# A nanobody on the helical face of a tetratricopeptide repeat protein

The binder covers a mostly helical surface that includes the N-terminal end of its target, a tetratricopeptide repeat protein from an Acidobacteriota bacterium. Aromatic side chains lie beside polar and charged ones on this face. The binder is a nanobody (VHH) of 117 residues. All structures and binding outcomes here are computed predictions, and none comes from an assay.

Target sequence: MSSRIETLRSFLEASPDDCFVRYGLAQEHVKAGADEAAIEEFQRILAIDPTYQAAYYHAGRAHQRLGQNSAAGDVFERGIEMSVTNGDPHARSELEAALAELPSSN

Starting nanobody: QVQLVESGGGLVQSGDSLRLSCTASGRSLRNSITGWYRQAPGKRRELVADILPSGRTGYADSVKGRFTISRDNTKDTVYLQMNSLKPEDTAVYYCNALIKSILGEYWGKGTQVTVSS

A model of the two together, with the target as the first chain:
């Protein structure tokens, strides 16, 4: 009947502000190689919940795959700030490592 | 960190049923997007079924009406009930979960299902 994308989109029609389901949709776009579509969904998540640290991480990775290193750095830095606010040292460590991998930090 | 463990695979005949189980290493799948994927030899991994935290489910067209995904939160287990199995269902079946509290998407190592005609 439906793919995971179709299942997630159908749920979001009834619950458009569900950030976790939208995060799942964005991750399906990542798996399909559709990084621009994934970033659009991550941006919608962050407009609803600016503390959603996983969205910063994966949006930054998507920007990085698109060669958009400045945008990747910006979202990683915002994610680090949110991980400190959320009290989440594991997320902070992952975001800091991702930021450190970017060539512009050289 | 999170390890997904599949069980219940095996060799069966066409028309038989099997039930696959997936657990996370001591963690609940209650607030996850959990799904079953399969990969036949020489083919891409494909989604078979998924279940949302709400309990809403989705199925691939090829398994609709034959397979049922469910979650038992008291056992922290997600099941795939596979009825009316066909040789075309032969594949390694992988549990997949997206868990709200952490960054990553997790995969099990897979369980082989073989359906002879």
């Amino acid at each position: 009947m439906s793919s995971r994308i179709e299942t997630l989109r159908s749920f979001l029609e009834a619950s458009p502000d569900d950030c976790f389901v939208r995060y799942g949709l964005a991750q399906e776009h990542v798996k399909a190689g559709a990084d621009e579509a994934a970033i659009e969904e991550f941006q919608r998540i962050l407009a609803i919940d600016p503390t959603y640290q996983a969205a910063y991480y994966h949006a930054g990775r998507a920007h990085q795959r698109l060669g958009q290193n400045s945008a990747a750095g910006d979202v990683f830095e915002r994610g680090i700030e949110m991980s400190v606010t959320n009290g989440d040292p594991h997320a902070r460590s992952e975001l800091e490592a991702a930021l450190a991998e970017l060539p512009s930090s050289n | 960190q999170v390890q997904l463990v599949e069980s219940g695979g095996g060799l069966v005949q066409s028309g038989d049923s099997l039930r696959l189980s997936c657990t996370a290493s001591g963690r609940s799948l209650r607030n996850s997007i959990t799904g079953w994927y399969r990969q036949a030899p020489g083919k891409r991994r494909e989604l078979v079924a998924d279940i949302l935290p709400s309990g809403r489910t989705g199925y691939a067209d090829s398994v609709k009406g034959r397979f049922t995904i469910s979650r038992d939160n008291t056992k922290d287990t997600v099941y795939l009930q596979m009825n009316s199995l066909k040789p075309e269902d032969t594949a390694v079946y992988y549990c997949n979960a997206l868990i709200k509290s952490i960054l990553g998407e997790y995969w099990g190592k897979g369980t082989q299902v073989t359906v002879s005609s």

Numbering runs sequentially along each chain, without an antibody scheme. Each mutant is made from the parent, meaning the best design up to that point, and is compared with it. All mutations are in the binder.

## Around target F20 and R4

The L98G mutant is predicted to form a looser complex with the target than the parent does. L98, in CDR3, rests against target F20, Y23 and Q27, and with glycine there the binder has no reliable placement. Glycine offers no side chain to cover these residues and makes the backbone more flexible, and either effect could account for the loss. Leucine stays.

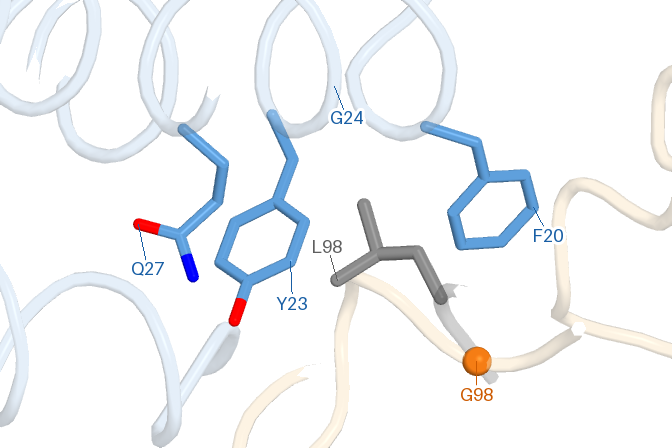
L98G beside target F20, Y23, G24 and Q27, with the old side chain in gray, the new one in orange and target residues in blue. These views use one predicted model apiece and draw its polar contacts as dashes; the text counts only contacts that most of the models share.

The predicted outcome of I33R+D50E is a loss of binding. In the parent, I33 of CDR1 lies against target F20, and D50 of CDR2 forms a salt bridge with target R4. The mutant's position on the target is uncertain. Arginine puts a charge at a nonpolar contact, while glutamate keeps the negative charge but lengthens its reach. Neither can be blamed alone, and both are dropped.

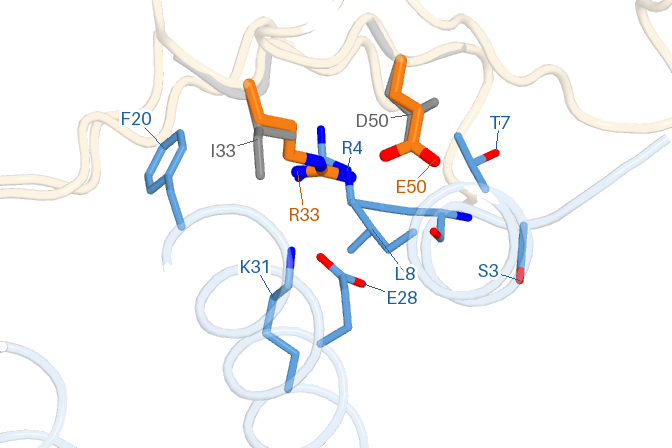
I33R+D50E laid onto the parent's pose, among target residues including R4, L8 and F20.

## The CDR loops and their margins

T57K leaves the binder's predicted affinity about the same. Neither threonine nor lysine at this CDR2 position keeps a steady contact with the target, so the added charge appears to have no partner. The parent is unchanged.

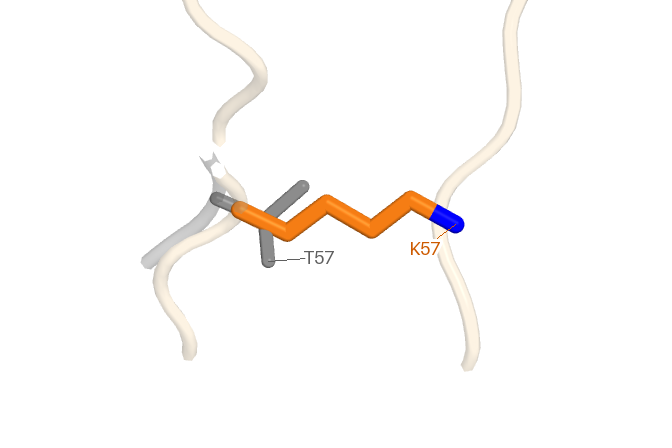
T57K, with no target residue close enough to be drawn.

Carrying K100E, the binder forms an interaction predicted to roughly match the parent's. K100 in CDR3 leans on target F20. Glutamate keeps that contact and reaches target Y52, while the backbone of binder S101 gains a hydrogen bond to target Y23. The tolerance of a charge reversal suggests that the carbon portion of the side chain matters more than its tip. Lysine is retained.

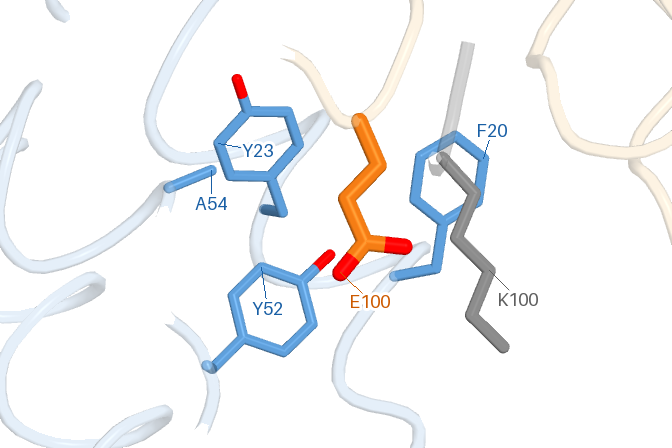
K100E near target F20, Y23, Y52 and A54.

One would expect the I33N mutant to bind more weakly than the parent. Isoleucine supplies a hydrocarbon surface for the ring of target F20, and the asparagine mutant settles into no dependable pose. A polar amide is probably a poor partner for that ring, a reading that also fits I33R+D50E. Isoleucine stays.

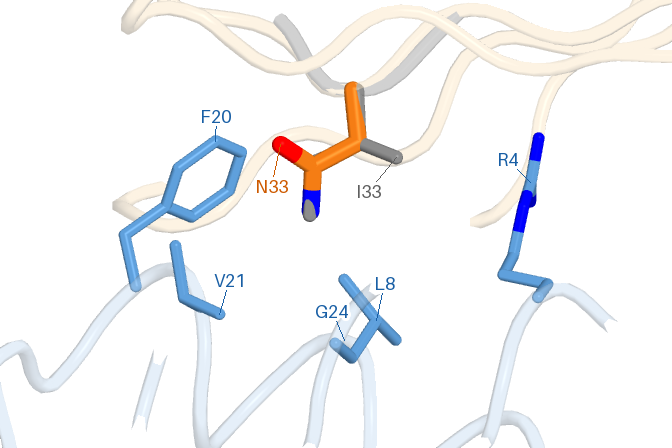
I33N laid onto the parent's pose, with target R4, L8, F20, V21 and G24.

## CDR2 and the target's first helix

The T57V complex is computed to be about as tight as the parent's. Valine swaps threonine's hydroxyl for a methyl group and likewise makes no lasting contact with the target. Elsewhere, binder I102 picks up target Q53 without evident benefit. The mutation is not kept.

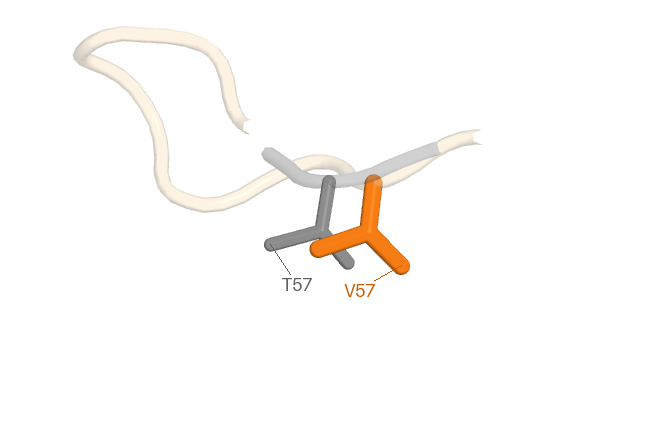
T57V, with no target residue within drawing range.

For predicted engagement of the target, S54I amounts to little change. Serine in CDR2 only grazes target F11, whereas isoleucine sits against it. The pairing is chemically reasonable, but an added hydrophobic contact need not improve a design. Serine remains.

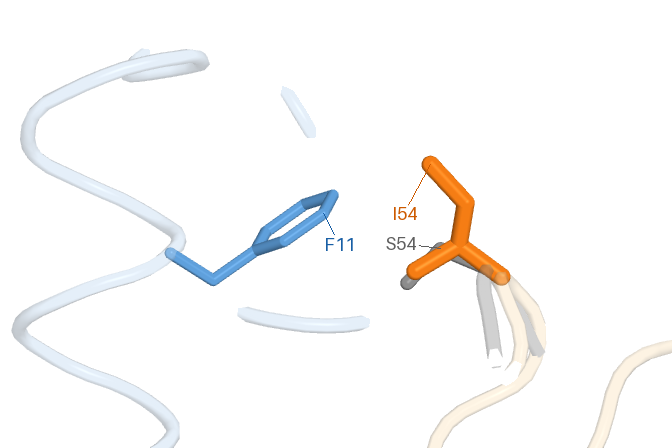
S54I next to target F11.

R56D makes the binder's predicted binding far better. Arginine at this CDR2 position hydrogen-bonds to target S10 and lies along F11, while aspartate hardly reaches F11. The contacts do not explain the gain. One possibility is that a long, flexible cation is costly beside a helix that already carries target R4. R56D becomes the parent.

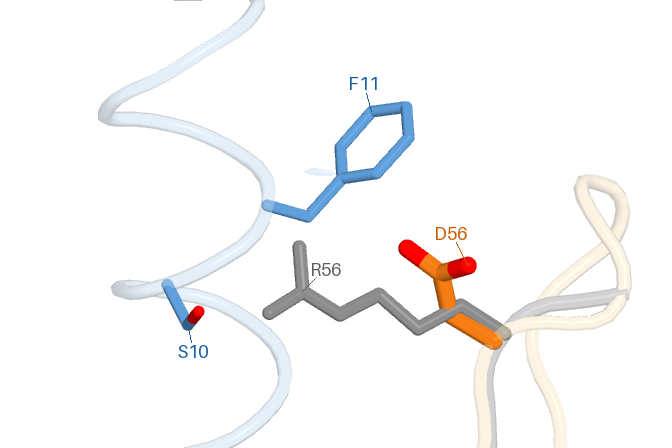
R56D beside target S10 and F11.

## CDR1 and CDR3 over target F20 and Y23

With S32D+L98F, the binder forms a stronger predicted interaction than the parent. Position 32 in CDR1 only brushes target F20, as serine or aspartate. In this parent L98 contacts target F20 and Y23, and phenylalanine covers G24 and Q27 as well. The backbones of binder S101 and I102 gain hydrogen bonds to target Y23, while binder L103 leaves target Y57.

A broad ring plausibly suits the space that target G24, lacking a side chain, leaves on the helix. No mutant separates the two mutations, however, so the credit belongs to the pair. Both are carried forward with R56D.

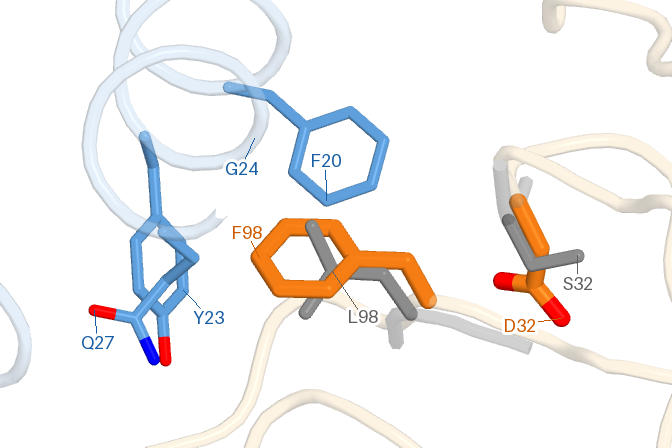
S32D+L98F with target F20, Y23, G24 and Q27.

The D32L+I99F mutant is expected to bind far more weakly than the parent. Leucine turns a glancing contact with target F20 into close packing, while position 99 in CDR3 stays at the fringe of target F20 and Y23. Nearby, binder F98 loses its packing against target Y23, binder K100 loses target Y52, and the backbone of binder I102 loses its hydrogen bond to Y23. The added bulk may displace CDR3, although either mutation could be responsible. Neither is kept.

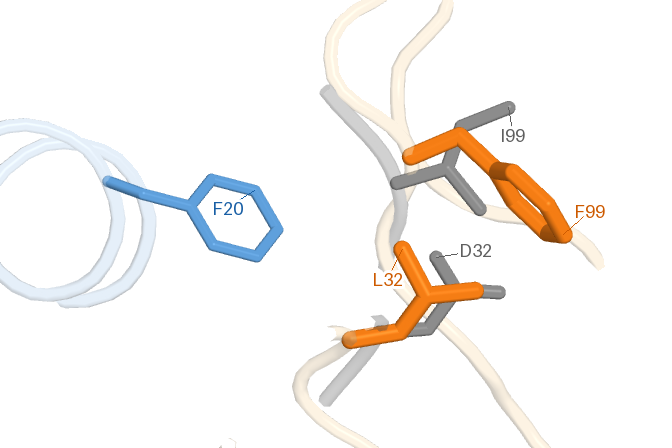
D32L+I99F near target F20.

## CDR2 along target T7, S10 and F11

The D56Y mutant is predicted to form a tighter complex than the parent. Where aspartate scarcely meets target F11, tyrosine spreads across T7, S10 and F11 and hydrogen-bonds to S10. Binder L52 gives up its contact with target T7. The ring probably helps by covering the helix without the charge or flexibility of the original arginine. D56Y joins S32D+L98F in the new parent.

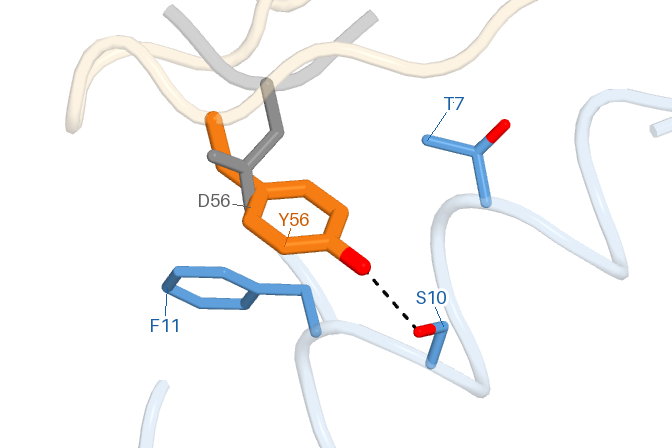
D56Y with target T7, S10 and F11.

The computed outcome of Y56F is essentially no change in binding. Phenylalanine keeps the packing against target T7, S10 and F11 but lacks the hydroxyl, and the hydrogen bond to S10 disappears. This suggests that the ring supplies most of tyrosine's benefit. Tyrosine stays.

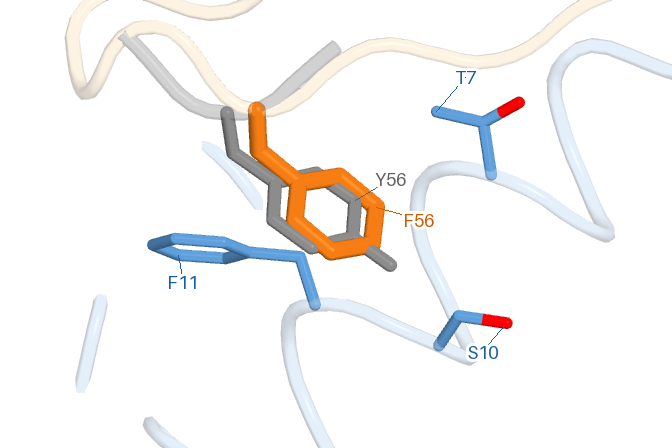
Y56F with target T7, S10 and F11.

G58A makes little difference to predicted binding. Glycine in CDR2 is only just in touch with target T7, and alanine nestles against M1 and T7. Binder I33 gains target L8, but packing is lost between binder D50 and target R4 and between binder Y56 and target S10. These shifts may cancel, and glycine is retained.

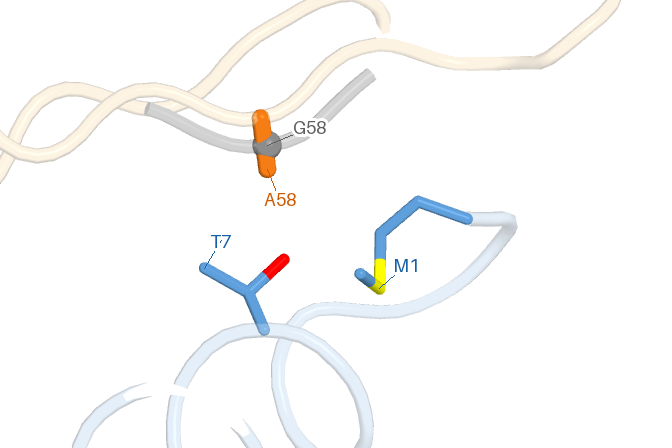
G58A near target M1 and T7.

## The charged patch and the rim

Carrying E105R, the binder forms a far weaker predicted interaction than the parent. E105 in CDR3 makes salt bridges with target R4 and K31, although it also lies near the negative target E28. Arginine could in principle pair with E28, but the mutant cannot be placed with confidence. The likely cause is that the reversal replaces attraction to R4 and K31 with repulsion. Glutamate stays.

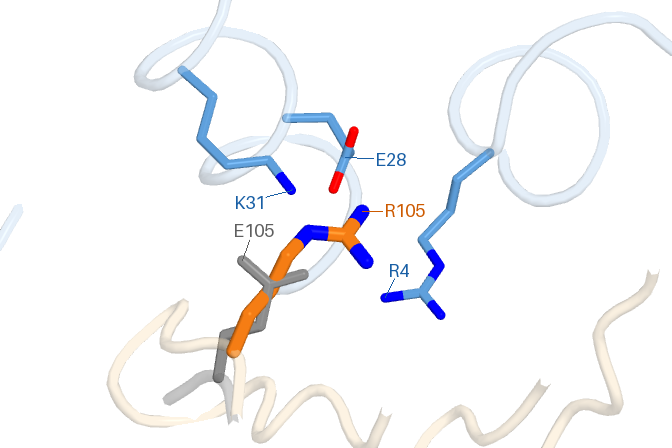
E105R laid onto the parent's pose, with target R4, E28 and K31.

One would expect the N31S mutant to bind about as tightly as the parent. Both residues at this CDR1 position make only marginal contact with target F20, so there is probably little to gain or lose. Binder E105 adds packing against target K31 with no clear effect. The mutation is not carried forward.

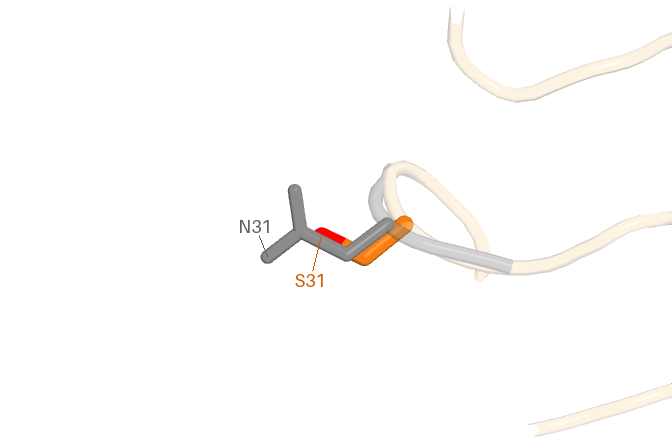
N31S, with no target residue near enough to appear.

The predicted result of S54R is weaker engagement of the target. Serine in this parent already rests on target F11, and arginine keeps that contact while adding a hydrogen bond to target S15. However, binder Y56 loses its packing against target T7 and its hydrogen bond to S10. Since Y56F tolerates losing that bond, a displaced ring or the added positive charge is a likelier cause. Isoleucine is tolerated here in an earlier parent, so extra size need not be harmful in itself. Serine remains.

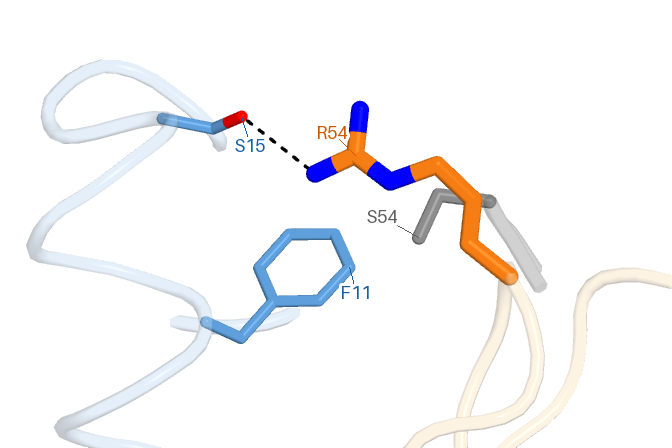
S54R beside target F11 and S15.

## The whole interface

The best design is the starting nanobody with S32D+R56Y+L98F, its tyrosine reached by way of aspartate. It is predicted to bind far better than the start, and its interface is modelled with confidence.

Final nanobody: QVQLVESGGGLVQSGDSLRLSCTASGRSLRNDITGWYRQAPGKRRELVADILPSGYTGYADSVKGRFTISRDNTKDTVYLQMNSLKPEDTAVYYCNAFIKSILGEYWGKGTQVTVSS

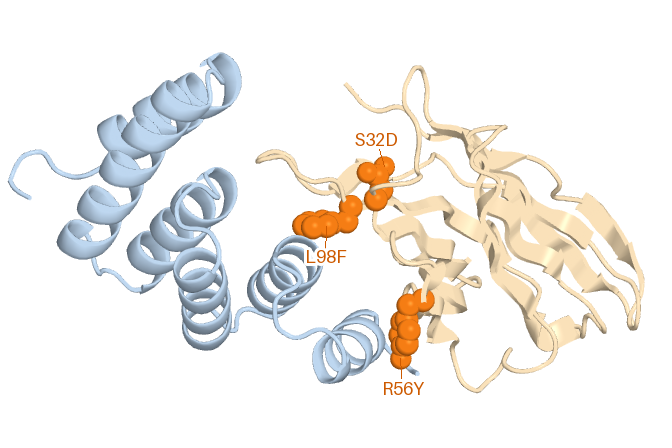
The final complex, with the target in pale blue, the binder in pale orange and the side chains of S32D+R56Y+L98F as orange spheres.

The predictions favor a binder that covers the target's aromatic patches with nonpolar side chains. Around target F20 and Y23, this means isoleucine at binder position 33 and a large hydrophobic residue at 98, with F98 alongside D32 the best combination tried. Over target T7, S10 and F11, they favor an aromatic ring at binder position 56, either tyrosine or phenylalanine.

They also favor an acid at binder position 105, facing target R4 and K31. In the final model, binder D50, N96 and Y37 also engage R4, binder L52 and P53 add nonpolar packing, and binder I102 lies against target A54, Y57, A91 and E94, although none of these is tested alone.

The substitutions tried at binder positions 31, 57, 58 and 100 make little predicted difference. The changes to avoid are glycine at 98, asparagine at 33, arginine at 54, 56 or 105, and the pairs I33R+D50E and D32L+I99F. A new contact on this target appears to be worth little when it disturbs the packing of its neighbors.